A phenylalanine on a helix of this Pseudomonadota transposase sat at the centre of the site covered by the starting nanobody, with two leucines nearby and charged residues around the rim. Structures and binding changes here all came from computational prediction, and none was tested at the bench.

Target: MTKQRRTFSAEFKREAVGLVLDQDYSHIEASRSLGVGESALRRWVDQVQQERTGVTPQSKALTPEQQKIQELEARIARLEREKG

Starting nanobody: QVQLQESGGGLVQAGGSLRLSCAASGGTSGLTVMAWFRQAPGKAREFAAGIFLAIEFPDYEDSVKGRFTISRDNAKNTMYLQMNSLKPEDTAVYYCAAAEARSSFDVVDSSGYDYWGKGTQVTVSS

Co-folded model of the target and the binder:
Amino acid sequence: MTKQRRTFSAEFKREAVGLVLDQDYSHIEASRSLGVGESALRRWVDQVQQERTGVTPQSKALTPEQQKIQELEARIARLEREKG
Amino acid sequence: QVQLQESGGGLVQAGGSLRLSCAASGGTSGLTVMAWFRQAPGKAREFAAGIFLAIEFPDYEDSVKGRFTISRDNAKNTMYLQMNSLKPEDTAVYYCAAAEARSSFDVVDSSGYDYWGKGTQVTVSS
Repeated sequence: MTKQRRTFSAEFKREAVGLVLDQDYSHIEASRSLGVGESALRRWVDQVQQERTGVTPQSKALTPEQQKIQELEARIARLEREKG
Repeated sequence: QVQLQESGGGLVQAGGSLRLSCAASGGTSGLTVMAWFRQAPGKAREFAAGIFLAIEFPDYEDSVKGRFTISRDNAKNTMYLQMNSLKPEDTAVYYCAAAEARSSFDVVDSSGYDYWGKGTQVTVSS
């Protein structure tokens, strides 16, 4: 046993994500019902969503907030080029 | 306000079975996890089995996997622990515990549980 025993099984993560994606729980509701951090749950949800859409998680090894910032920055760059 | 009452303990021969019950009463709608902890003579209280109520997902300490089954009757607010193939080392006081919703929770950590029963003795003779 290690201090990082907080490794969750794939089955647990799948059930947790299912609350959000399949049963209409908010991230907060699911995280509090399971006692997992909202950030961890959001990462698991984003991972499953990216896998369902074909985006590899390795190219997106950022936190959910960092991923959103990166996405918004890329969108801003595209819009700035279009305005020219 | 949550009260937990264990029952079903007793004396049984090795290889036998017992079924423990934990009836929860009071403001139980906020509970998210229920669990069984056990304390053998001269030892610390340790996690045996738990269940995450929203997904009915069980978790077991390694030494009881395959022999113990945790389950729940939502209509009666009662959790059960079916203990099969009992061994003398299963002898302990078994405590029911429950926790309310929170942002971080370790199911095996007794300090994270808000409510505790008084315990029920299980004795397994050889």

Residues are numbered sequentially along each chain, not by an antibody scheme. The binder's CDR2 gathered around that phenylalanine, target F12, while CDR3 ran along target R32 to G37, held by backbone hydrogen bonds. Each trial was compared with the parent, the best design up to that point.

The first trial, S104H in CDR3, left computed binding about the same. The serine had only grazed target G35, and the larger histidine merely brushed G35 and G37. The starting design remained the parent.

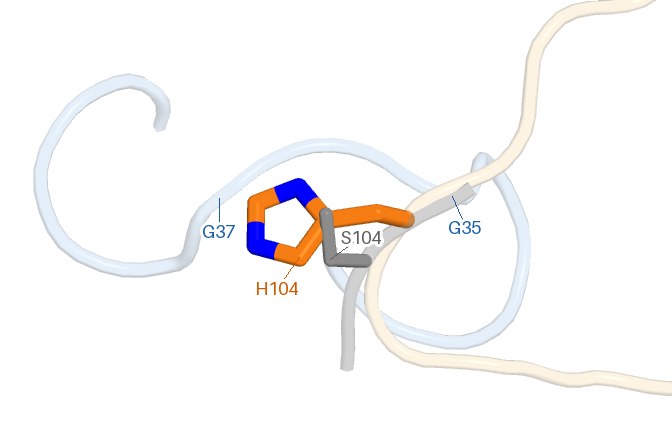
S104H beside target G35 and G37, with the old side chain in gray, the new one in orange and target residues in blue. In every panel, a dashed line is a polar contact in that particular model; the text goes by what most predictions agree on, which may be fewer bonds.

F52Y+F57Y+R102G+V108D was predicted to weaken binding greatly. In the parent's CDR2, F52 lay against target F12 and L34, and F57 against E11 and F12. In CDR3, R102 shared a backbone hydrogen bond with target R32, while V108 had no lasting contact. The variant could not be placed reliably, and no single substitution could be blamed.

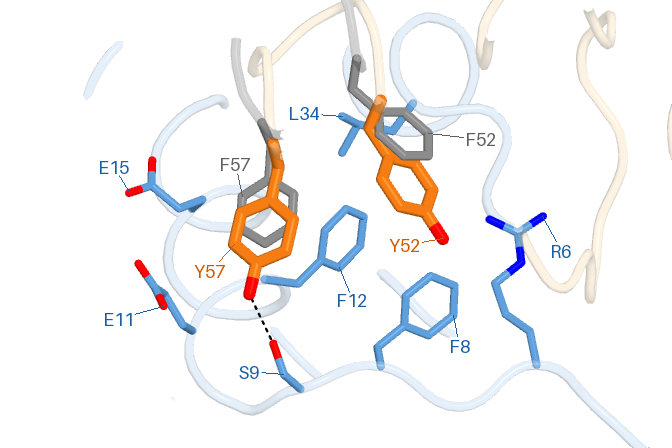
F57Y and F52Y with target R6, S9, E11, F12 and L34.

With R102H alone, computed binding went down and the pose became uncertain. Histidine can offer the same backbone atoms as arginine, so the parent's bond to target R32 did not explain the loss.

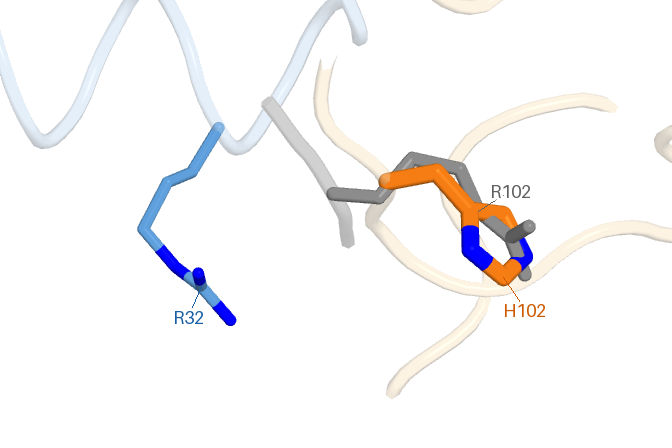
R102H next to target R32.

T32E+F52Y+I55V+D106E brought a steep fall in computed binding. T32 in CDR1 had rested on target S33, and D106 in CDR3 had skimmed R5 and R6. Beside F52, I55 had nestled among target F12, E15, L19 and L34. Valine may have underfilled that largely hydrophobic patch, or glutamate crowded S33, but no dependable pose emerged to test either idea.

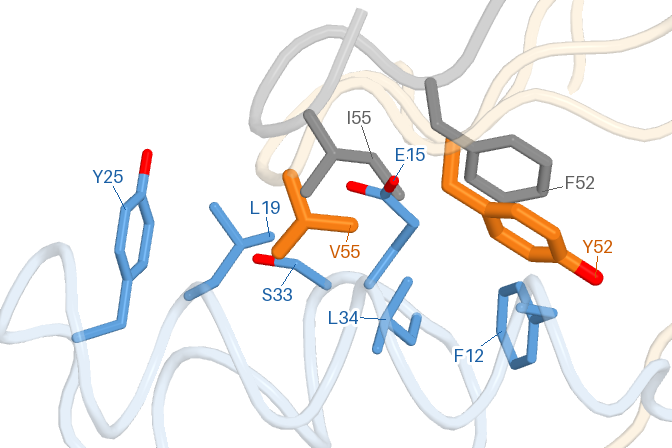
I55V and F52Y among target F12, E15, L19 and L34.

S103G was predicted to weaken binding. The backbone of this CDR3 serine had been hydrogen-bonded to that of target G37. The variant's placement was unclear, though glycine's flexibility may have loosened the loop.

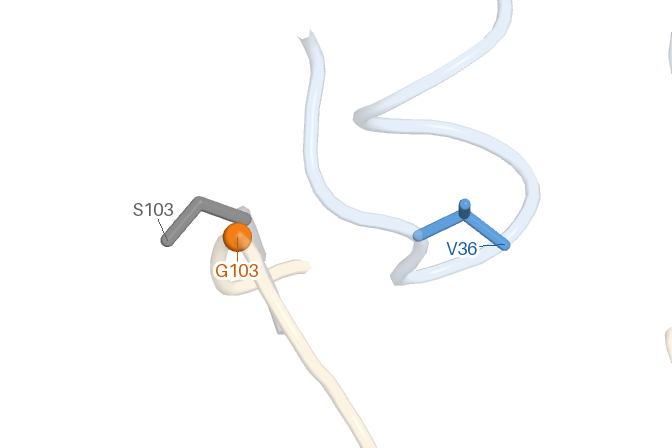
S103G near target V36.

Computed binding also dropped with R102G, again without a trustworthy pose. Glycine may have made the backbone facing target R32 too mobile, although that would not account for the earlier histidine result. This substitution could have contributed to the second trial's loss.

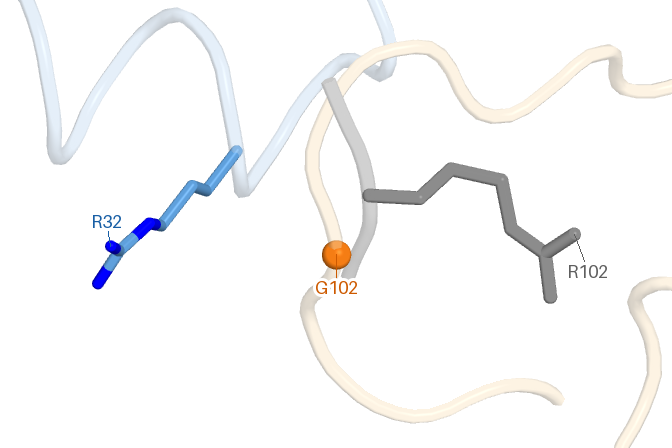
R102G alongside target R32.

F52I+I55F+F57L+V107W was predicted to weaken binding severely. It reshaped the CDR2 cluster on target F12 and put a bulky ring in CDR3 where valine had just reached target R6. No convincing pose resulted. All the new side chains were hydrophobic, suggesting that shape mattered as well as greasiness.

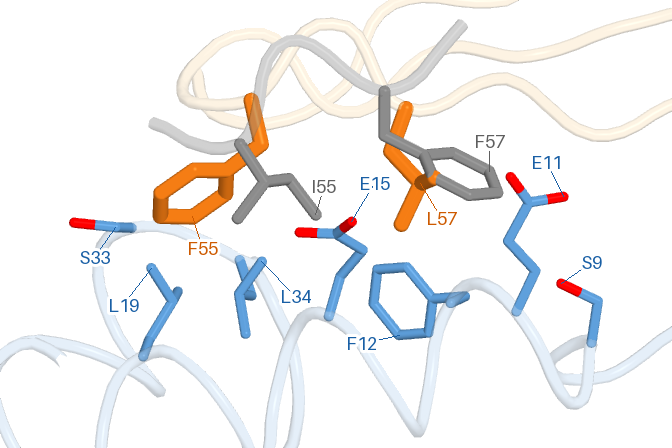
I55F and F57L with target E11, F12, E15, L19 and L34.

R102S+S103F+S104N+S111G, all in CDR3, lowered computed binding. The first three positions had lined target R32, G37 and G35, respectively, whereas S111 made no consistent contact. With the new pose unresolved, the effects could not be separated.

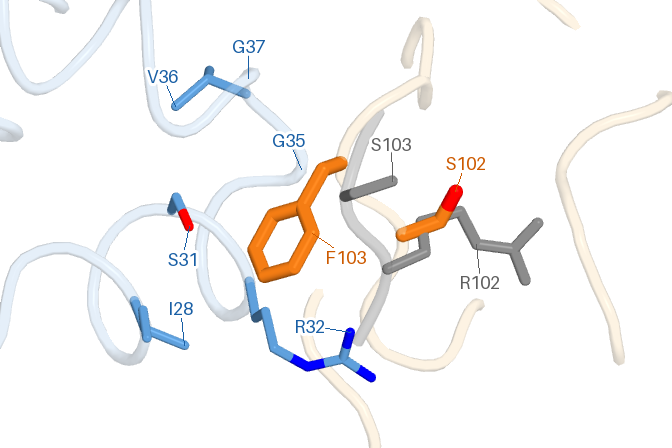
S103F and R102S, laid onto the parent's pose, near target S31, R32 and G35 to G37.

For F57N, computed binding went down sharply and the model found no secure placement. The phenylalanine had covered target E11 and F12, which a small polar amide could hardly do. As a lone substitution, this was strong evidence that the site favored a large ring here.

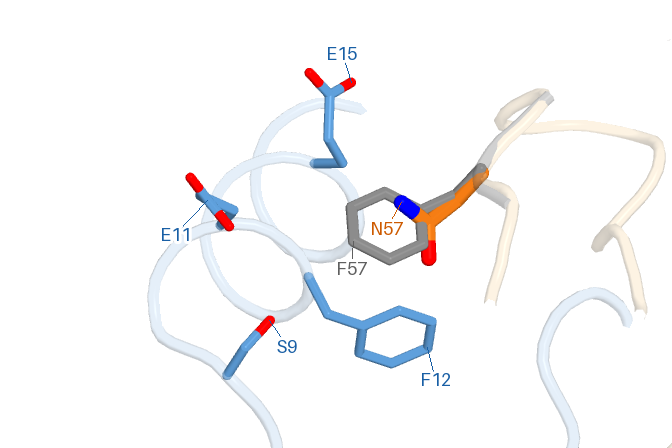
F57N, laid onto the parent's pose, with target S9, E11, F12 and E15.

T32A in CDR1 was predicted to strengthen binding. Alanine still sat against target S33, and binder A101 gained a backbone hydrogen bond to target R32. Trimming the branched threonine may have let the neighbouring CDR3 settle closer. This variant became the parent.

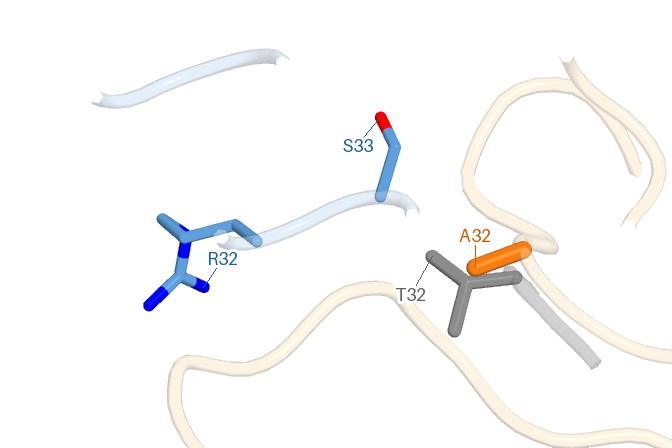
T32A beside target R32 and S33.

S104A made computed binding go down. Serine and alanine both touched target G35 only lightly, so the contacts offered no explanation. Since histidine had been tolerated, a polar group may suit this CDR3 position. The parent kept its serine.

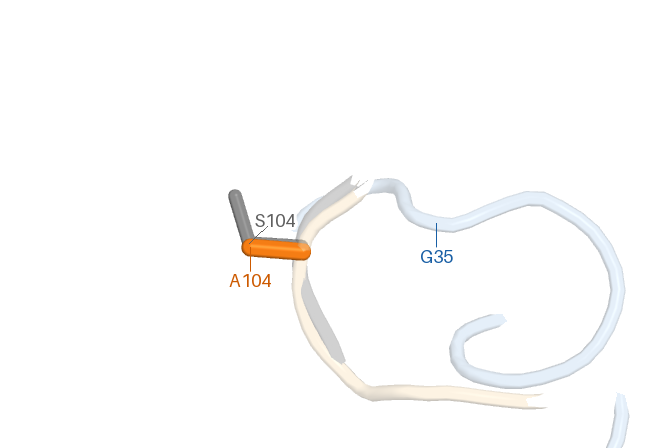
S104A near target G35, with the old binder laid onto the new pose.

S103R made little difference to computed binding. In this parent, the serine loosely bordered target R32 and G35 to G37. Arginine packed against R32, but it brought two positive charges together, and binder A101 lost its hydrogen bond. Gain and cost may have cancelled, and the substitution was not kept.

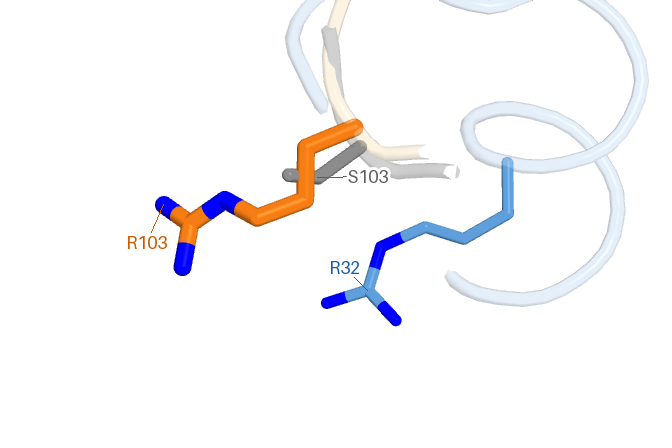
S103R next to target R32.

With A101K in CDR3, computed binding went up. Alanine had packed on target R32 and hydrogen-bonded to it through the backbone. Lysine lacked that bond in this model but lay across both R32 and S33. Its long carbon chain probably added useful packing, despite the target's nearby positive charge. It joined T32A in the new parent.

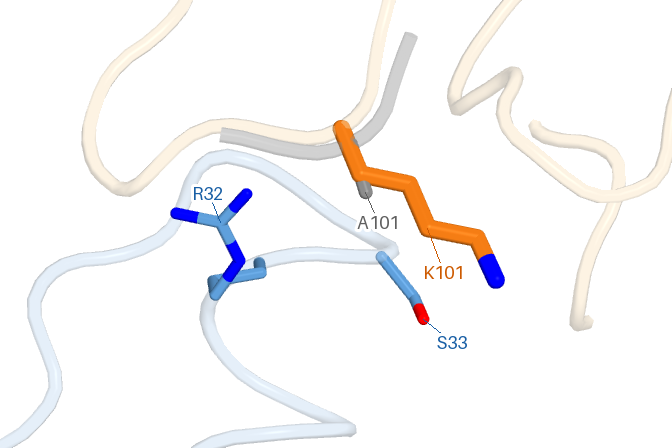
A101K with target R32 and S33.

F52Y+F57Y+R102S+G112D was predicted to strengthen binding and was carried forward. Both tyrosines preserved the packing on target F12 and its neighbours, and their hydroxyls offered polar partners at the rim: Y52 hydrogen-bonded to target R6, and Y57 to S9. S102 kept the backbone bond to R32, while CDR3 position 112 stayed clear of the target.

Elsewhere, binder D59 formed a salt bridge with target R6. Binder F105 gave up backbone bonds to R6 and G35 but packed against S33 and L34, and K101 left S33. The tyrosines' hydrogen bonds were a plausible source of the gain, though no substitution was isolated. The same pair had appeared in the second trial, so a poor combination need not condemn each of its members.

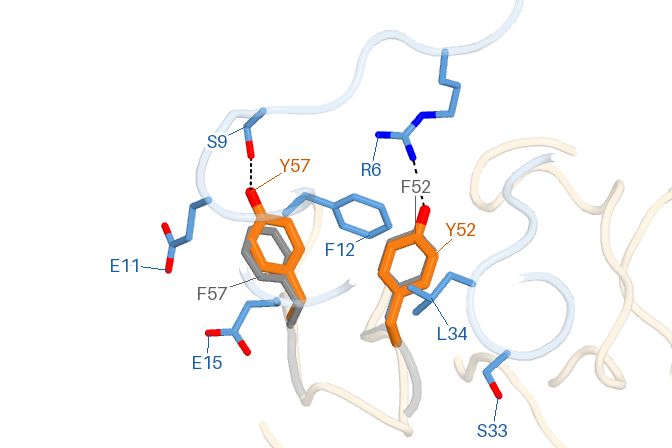
F57Y and F52Y with target R6, S9, E11, F12 and L34.

K101P+S103E+S104D+V107A, within CDR3, caused a large drop in computed binding. Proline retained the packing and backbone bond that K101 by then had with target R32. Position 103 traded packing on target S31 for R32, placing its new negative charge near target E38, and D104 lost touch with G35. Alanine at 107 gave up valine's packing on R6 and only grazed R5, and binder D59 lost its salt bridge. Repulsion and lost packing could both have contributed. The parent stood.

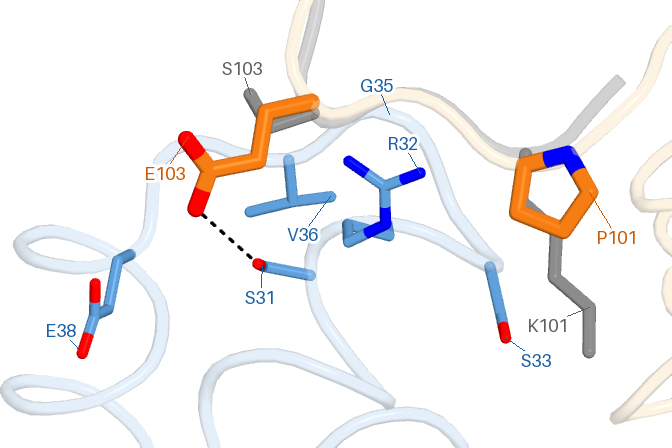
S103E and K101P with target S31, R32, S33, G35 and E38.

S110E left computed binding essentially unchanged and was not adopted. Neither side chain at this CDR3 position steadily met the target. The salt bridge from binder D59 to target R6 disappeared here too, suggesting that it was not essential.

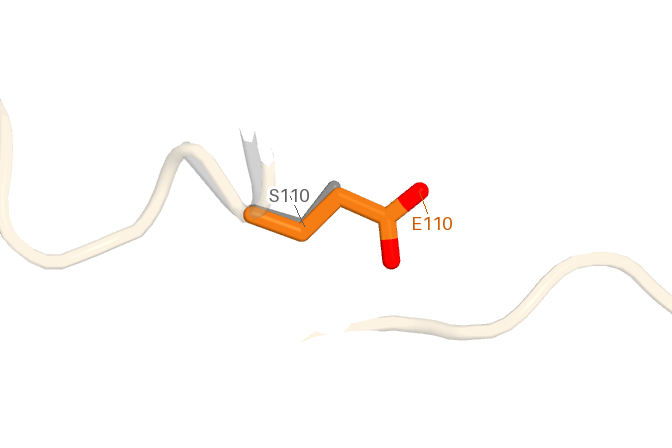
S110E, with no target residue close enough to be drawn.

The best design overall carried T32A+F52Y+F57Y+A101K+R102S+G112D. It had a confidently modelled interface and was predicted to bind far more strongly than the starting nanobody.

Final nanobody: QVQLQESGGGLVQAGGSLRLSCAASGGTSGLAVMAWFRQAPGKAREFAAGIYLAIEYPDYEDSVKGRFTISRDNAKNTMYLQMNSLKPEDTAVYYCAAAEKSSSFDVVDSSDYDYWGKGTQVTVSS

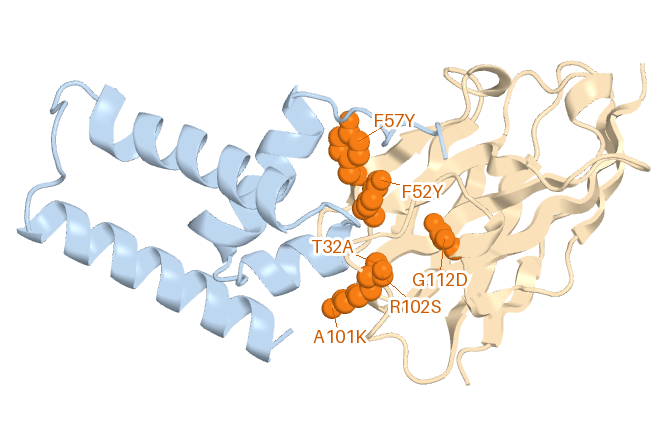
The final complex, with the target in pale blue, the binder in pale orange and side chains that differ from the start as orange spheres.

The predictions favored a binder that covered target F12, L19 and L34 with a well-fitted CDR2: aromatic rings at 52 and 57, with I55 and A54 alongside. The ring at 57 had the most direct support, and tyrosines at both aromatic positions could also reach target R6 and S9. Along target S31 to G35, the favored arrangement was a small side chain at binder position 32, lysine at 101, a backbone hydrogen bond from 102, serines at 103 and 104, and F105 packed against the target. V107 and D59 met target R6 at the edge.

The predictions argued against a small polar residue at 57, glycine at 102 or 103, histidine at 102 and alanine at 104. Less certainly, because these changes came in groups, they discouraged reshaping the CDR2 cluster and bringing acidic side chains near target E38.